The target is a maltose/galactoside acetyltransferase domain-containing protein from Colpodellida.

Target sequence: MDLIREKDGASRRRRFENEEFRKMVSGELYRVDELLNSGLREAKIICEAYNNRRAADVSAAANMPLLRMLFGAVGEGSFIEPPLRVDYGFNTELGRDVYMNYDTVILDVAPVKIGSFVKFGPGVHIYTAGHPLDPQQRKDKLEYGQPITIEDNVWVGGRVCVMPGVTIGRNSVIGAGSVVTKSIPPDCVAVGVPCKVVRKLPTTDGQDQNGNGQDEVKGA

Starting nanobody, numbered sequentially along the chain: QVQLQESGGGLVQAGGSLRLSCAASGRVEDLGNVGWYRQAPGKERELVATIFKNGWTYYADSVRGRFTIARDNAKNTVYLQMNSLNPEDTAVYYCNARELIPGYGDLPDYWGQGTQVTVSS

A model of the two together, with the target as the first chain:
Amino acid sequence: MDLIREKDGASRRRRFENEEFRKMVSGELYRVDELLNSGLREAKIICEAYNNRRAADVSAAANMPLLRMLFGAVGEGSFIEPPLRVDYGFNTELGRDVYMNYDTVILDVAPVKIGSFVKFGPGVHIYTAGHPLDPQQRKDKLEYGQPITIEDNVWVGGRVCVMPGVTIGRNSVIGAGSVVTKSIPPDCVAVGVPCKVVRKLPTTDGQDQNGNGQDEVKGA
Amino acid sequence: QVQLQESGGGLVQAGGSLRLSCAASGRVEDLGNVGWYRQAPGKERELVATIFKNGWTYYADSVRGRFTIARDNAKNTVYLQMNSLNPEDTAVYYCNARELIPGYGDLPDYWGQGTQVTVSS
């Protein structure tokens, strides 16, 4: 902690923006070099400080300075139950009033954007990272990233894995234990392995339902 | 099989603009990341810009603020708007697309044949 001067993750990120970093966030194959590895260690140090505080010292006010040091942005009212683990932290941005329950893991080699009013159940895993399917490229220690977006007011159930390149549309609900391999449209309930839409939700304010065939599930 | 065709290259004076198009055809069901690359004489091919399946973008520092990448899903086409061109932008421009395997993302690449951009001083 004493060697980390920056008060926010966006400022911290600038120290790591070399050639391999550019490949990492641009969708090219990359390798973790010494600089990127030091970024991983720095996130571990911040997460250790976050996760090892005494229960009496855990509060929204006490948590926020560490979360802002870790993440690229964190909106007001957001709260994350420890323990939390991330790869870099500074490639992740959170909106306002985000709640994450215990054991969240965010592998943010590529950008992760989490909107406002998002809720995570315990043990949610966000995976932007992957390794090549080609065996030789894996032996060569190549990796890739694909950005993930979780839009406003999404509820991600416990023990959900969100896979690289996925967008979960606003207001949607992801059932506990799901593996989200494809993007999910807004205003839906999706469940399963692989995760699939099983229901549409009523749309939010501002949608006229009159005369458009009624959006309720008939026969259910 | 996906096929990519670049168009919109040509000769332009410094300070000018061009818009490149990368049109995808064939079985274009789920075109994933699309990148524009360029190769100047005697240089290695370099990434210029990426548009990811979910709309995120990336730009090389040498073109940031001057170039804009955009996707039109209705036309299965990705555009590269190039403004404030200078002679160092002279190159053959290639588009590259990768299909996504849901959950794992490491796909066969498809490349266009390239389009020449020449910027005169």

All structures and binding outcomes here are computational estimates, and none has been measured.

The W56→F variant is predicted to bind the target far less tightly than the starting nanobody, which remains the reference. In CDR2, W56 lies against target P111, K113 and P147 and hydrogen-bonds to T149. With phenylalanine, no reliable binding pose emerges. Its ring is smaller and lacks the indole NH, so both lost surface and a lost bond may matter.

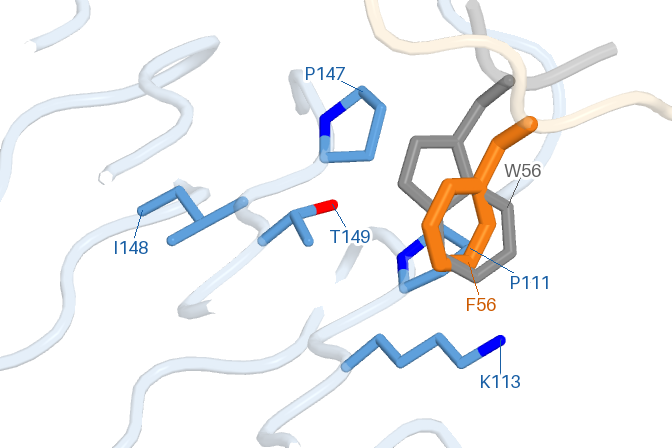
W56→F beside target P111, K113, P147 and T149, with the old side chain gray, the new one orange and target residues blue. Each close-up shows one of several predicted models, with close polar atoms joined by dashes; only those that persist from model to model count as bonds in the text.

The K53→R variant's modelled grip is tighter than before, and it becomes the reference. Lysine at this CDR2 position has no steady partner, whereas arginine hydrogen-bonds to the backbone of target T181, plausibly through its longer reach and broad guanidinium group. Elsewhere, binder R98 settles against target L29, while binder N33 loses its bond to target Q146.

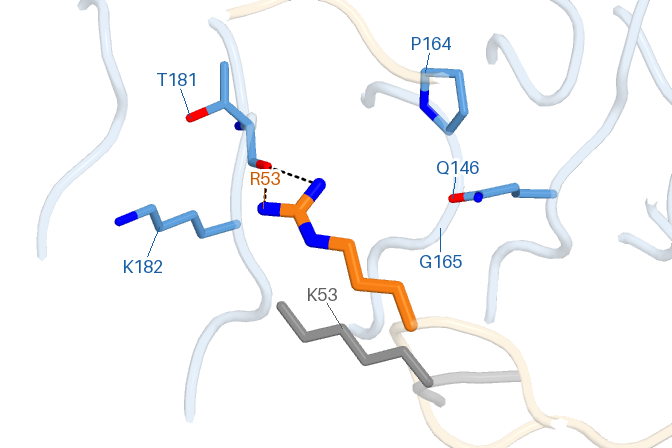
K53→R beside target P164, G165 and T181.

For the N54→R variant, predicted affinity declines sharply. N54, also in CDR2, bonds to the backbone of target P147 and rests against G165. The arginine variant cannot be placed with confidence, suggesting that a site suited to a short amide has little room for a long, charged chain.

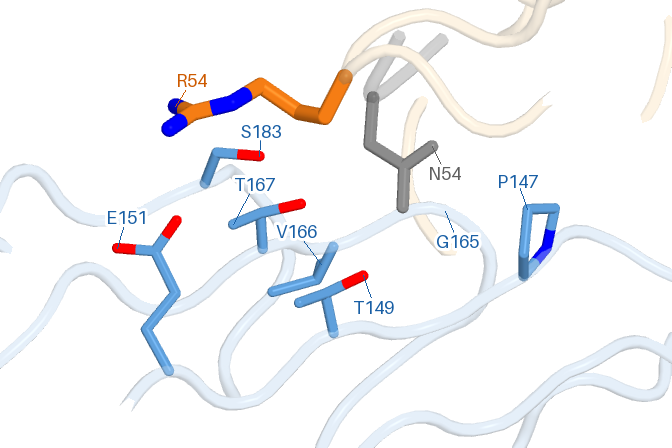
N54→R beside target P147, G165, V166 and T167.

Binding after Y58→S is computed to be greatly reduced. The CDR2 tyrosine leans on target S26, and with serine the nanobody finds no dependable pose. Serine keeps a hydroxyl but gives up the ring, which probably supplies the necessary reach and surface.

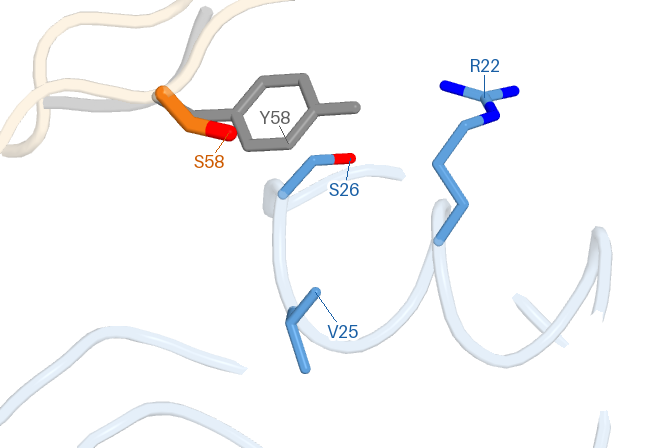
Y58→S beside target R22, V25 and S26.

The complex with the G32→Y variant is predicted to be much weaker than the reference complex. G32 in CDR1 only grazes target Q146, and tyrosine finds no lasting contact. Meanwhile, binder L47 loses its packing against target E28, and binder T50 its bond to the target's S26 backbone. The added bulk may disturb how the nanobody sits.

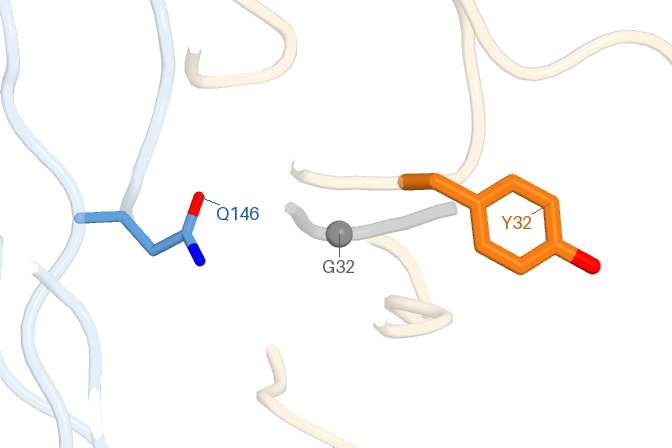
G32→Y beside target Q146.

The G32→E + L100→Q variant's expected grip is far looser than before. In the reference, G32 brushes target Q146, and L100 in CDR3 brushes target Y144. The variant has no convincing pose. Such faint contacts do not explain so large a loss, and neither swap can be blamed alone.

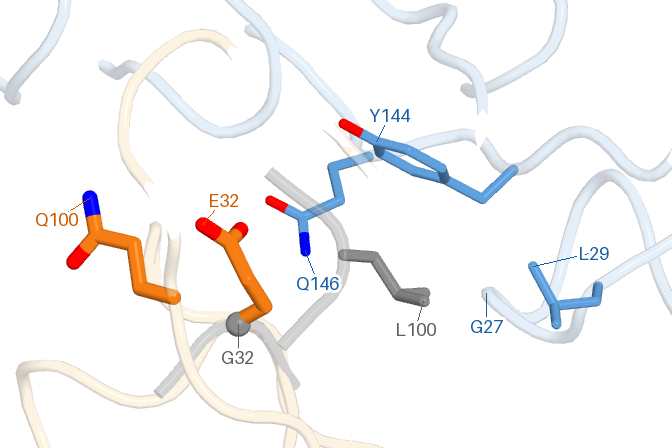
G32→E + L100→Q laid onto the reference pose, beside target G27, L29, Y144 and Q146.

For the Y58→R + D106→K variant, modelled affinity falls steeply. The swaps remove the ring resting on target S26 and reverse the charge of a CDR3 residue in light contact with target L133, leaving the binding pose uncertain. Loss of the ring would fit the serine result, but the added positive charge could also contribute.

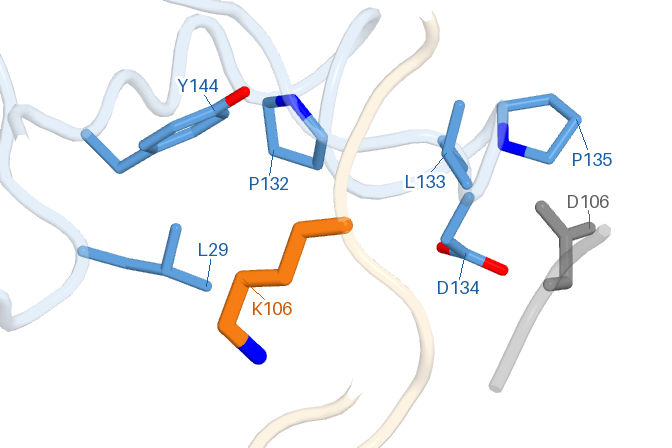
D106→K laid onto the reference pose, beside target L133, D134 and Y144.

After F52→L, predicted binding is much reduced. F52 in CDR2 spans two stretches of the target, S26–G27 and Q146–P147. Leucine is also hydrophobic, yet yields no trustworthy pose. A broad, flat ring seems necessary to cover both stretches at once.

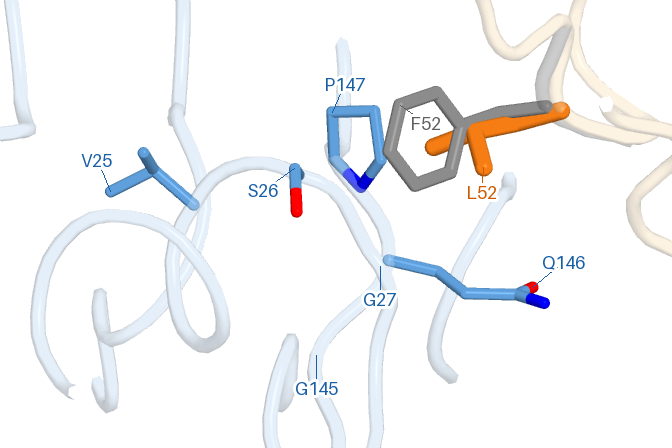
F52→L laid onto the reference pose, beside target S26, G27, Q146 and P147.

The R53→E variant is expected to bind less tightly than the reference. Glutamate cannot donate a hydrogen bond as arginine does to the target's T181 backbone, and it merely skims G165. New contacts form at binder N54, G105 and L107, but apparently do not offset this loss and others at binder T50 and R98.

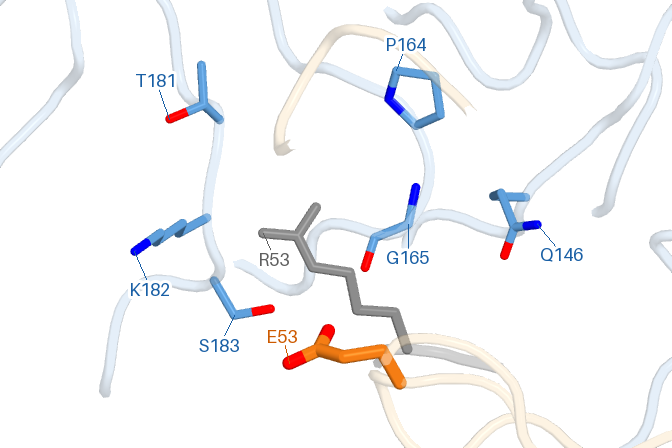
R53→E beside target P164, G165 and T181.

The L100→E variant's predicted grip is about as tight as before, so the reference keeps leucine. A glancing contact with target Y144 gives way to one with Q146, and binder N54 gains a bond to target T167. Neither side chain at position 100 engages the target closely, which may be why a charge is tolerated.

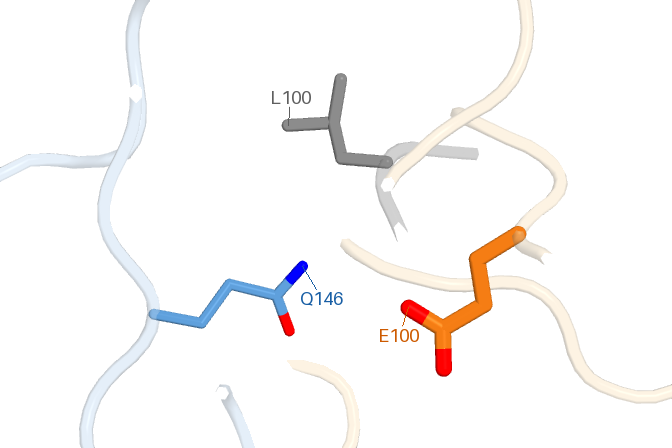
L100→E beside target Q146, with the earlier binder laid onto the new pose.

For the R53→P variant, computed affinity declines. Proline gives up the bond to target T181 and makes only marginal contact with Q146, although binder N33 regains its bond to that glutamine. Together with lysine and glutamate, this suggests that position 53 benefits from a donor with arginine's reach.

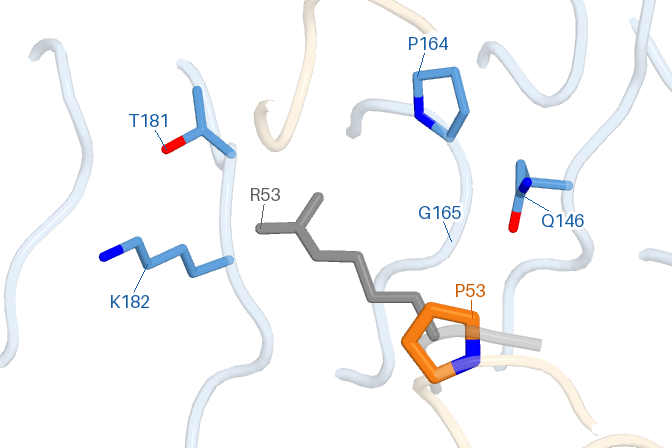
R53→P beside target Q146, G165 and T181.

Binding after N33→Q is predicted to improve, and this swap joins K53→R in the reference. The CDR1 asparagine hardly reaches target G27 and Q146. Glutamine, one methylene longer, packs against G27 and bonds to both its backbone and Q146, so the extra length appears to close a gap. Binder G32 and R53 also gain bonds to target Q146 and G165, respectively, and framework Y37 meets target E28.

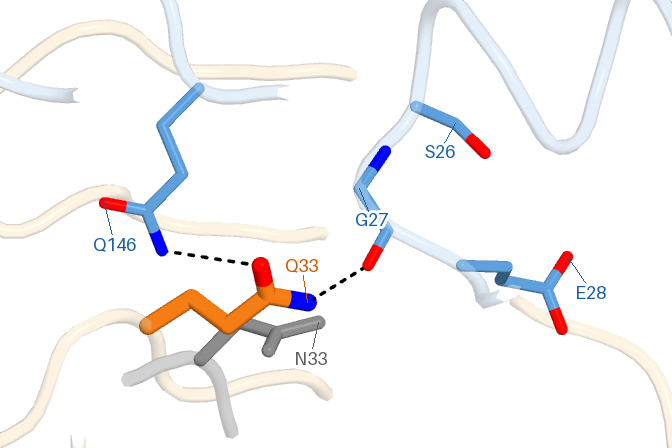
N33→Q beside target S26, G27, E28 and Q146.

The complex with the N54→Q variant is modelled as far weaker than the reference complex. Binder N54 now bonds to target T167 and the backbones of P147 and V166. Glutamine bonds to the P147 and G165 backbones instead, and the pose shifts. Some contacts appear elsewhere, but binder G32, Q33 and R53 each lose a bond. Here an extra methylene seems to push a well-fitted network out of register.

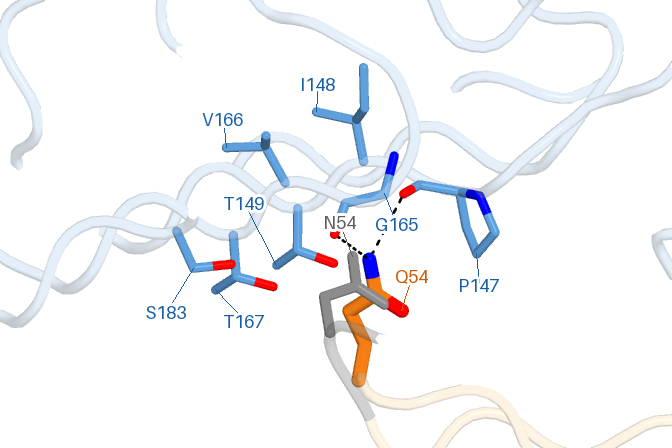
N54→Q beside target P147, G165, V166 and T167.

The L100→F + P102→F variant's computed grip is tighter than before, and both CDR3 swaps enter the reference. F100 packs against target Y144 and Q146, where leucine engaged only Y144. F102 rests on target T181, which proline scarcely reached. Packing by binder Y37 and D106 is lost. The larger rings probably cover the target's loops better, though their separate contributions are unknown.

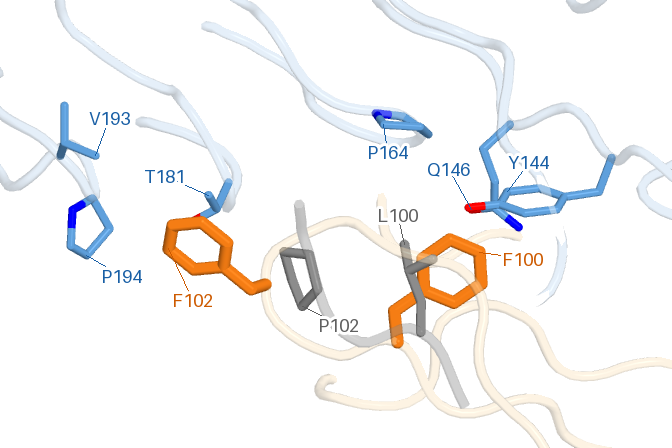
L100→F + P102→F beside target Y144, Q146, T181 and P194.

For the L107→F variant, predicted affinity improves, and the swap is carried forward. Leucine at this CDR3 position lies against the polar target residues D134 and Q137. Phenylalanine instead meets target L29, P132 and Y144, a more hydrophobic patch that plausibly suits a ring. Binder F100 gives up its own contact with Y144.

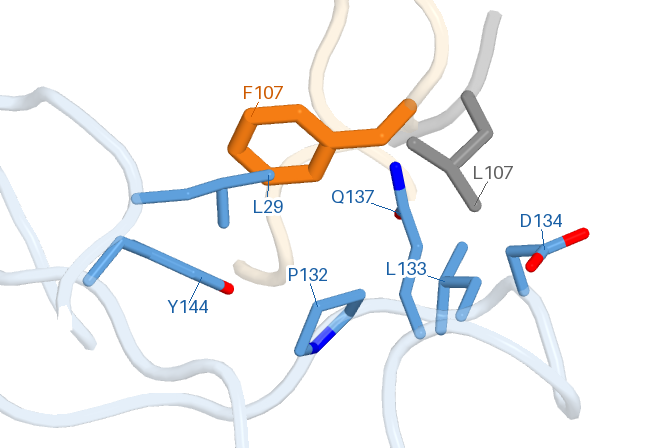
L107→F beside target L29, P132, D134, Q137 and Y144.

After Y58→I, binding is expected to drop substantially. Isoleucine still touches target S26, as tyrosine does, but binder T50 loses its bond to that residue's backbone. Contact alone appears insufficient, and the tyrosine's shape may help keep the neighboring bond aligned.

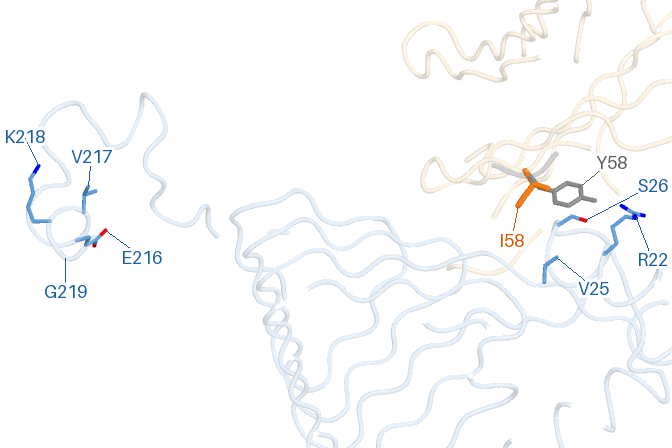
Y58→I beside target R22, V25 and S26.

The R53→L + R98→Q variant is predicted to bind far less tightly than the reference. Binder R53 bonds to the backbones of target P164 and T181, while R98 in CDR3 bonds to the backbone of target G27. Without these arginines, no credible pose is found. Leucine's side chain cannot form hydrogen bonds and glutamine is shorter, so either swap or both may be responsible.

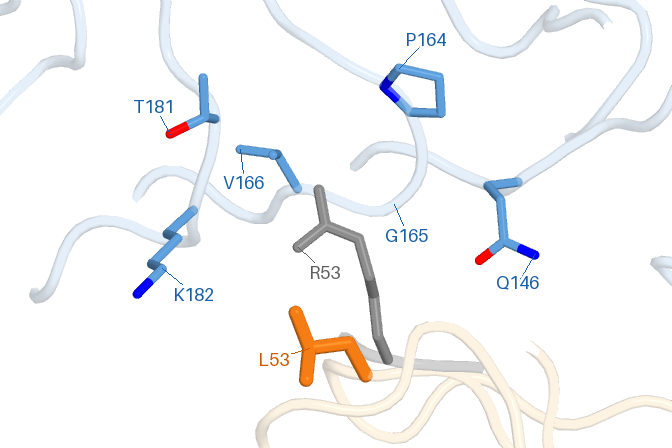
R53→L laid onto the reference pose, beside target P164, G165 and T181.

The best design overall carries N33→Q + K53→R + L100→F + P102→F + L107→F and is predicted to bind far better than the starting nanobody, with a confidently modelled interface.

Final sequence: QVQLQESGGGLVQAGGSLRLSCAASGRVEDLGQVGWYRQAPGKERELVATIFRNGWTYYADSVRGRFTIARDNAKNTVYLQMNSLNPEDTAVYYCNAREFIFGYGDFPDYWGQGTQVTVSS

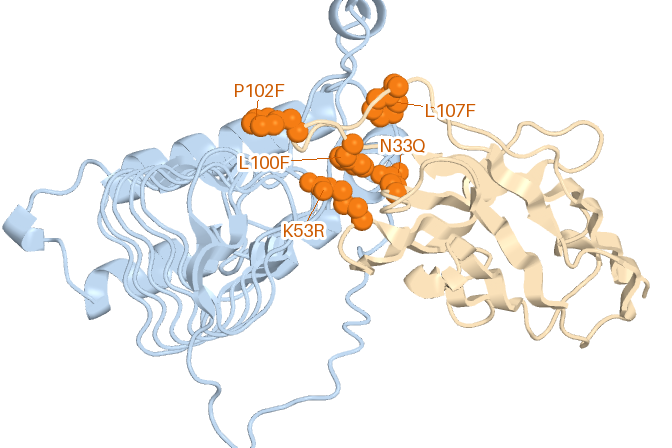
The whole final complex, with the target pale blue, the binder pale orange and side chains that differ from the start as orange spheres.

The predictions favor a binder that lays aromatic rings over this target's loops and hydrogen-bonds to their exposed backbone. CDR2 carries much of the interface: F52 bridges target S26–G27 and Q146–P147, W56 covers target P111, K113 and P147, and Y58 rests on target S26. The polar positions appear to need the appropriate length, with glutamine at 33, arginine at 53 and the shorter asparagine at 54. In CDR3, phenylalanine is favored at 107, against target L29, P132 and Y144, and at 100 and 102 as a pair.

The predictions disfavor shrinking or removing the CDR2 rings, lengthening N54, placing a bulky residue at binder position 32, and stripping the hydrogen-bond donor from position 53, whether alone or together with a swap of R98.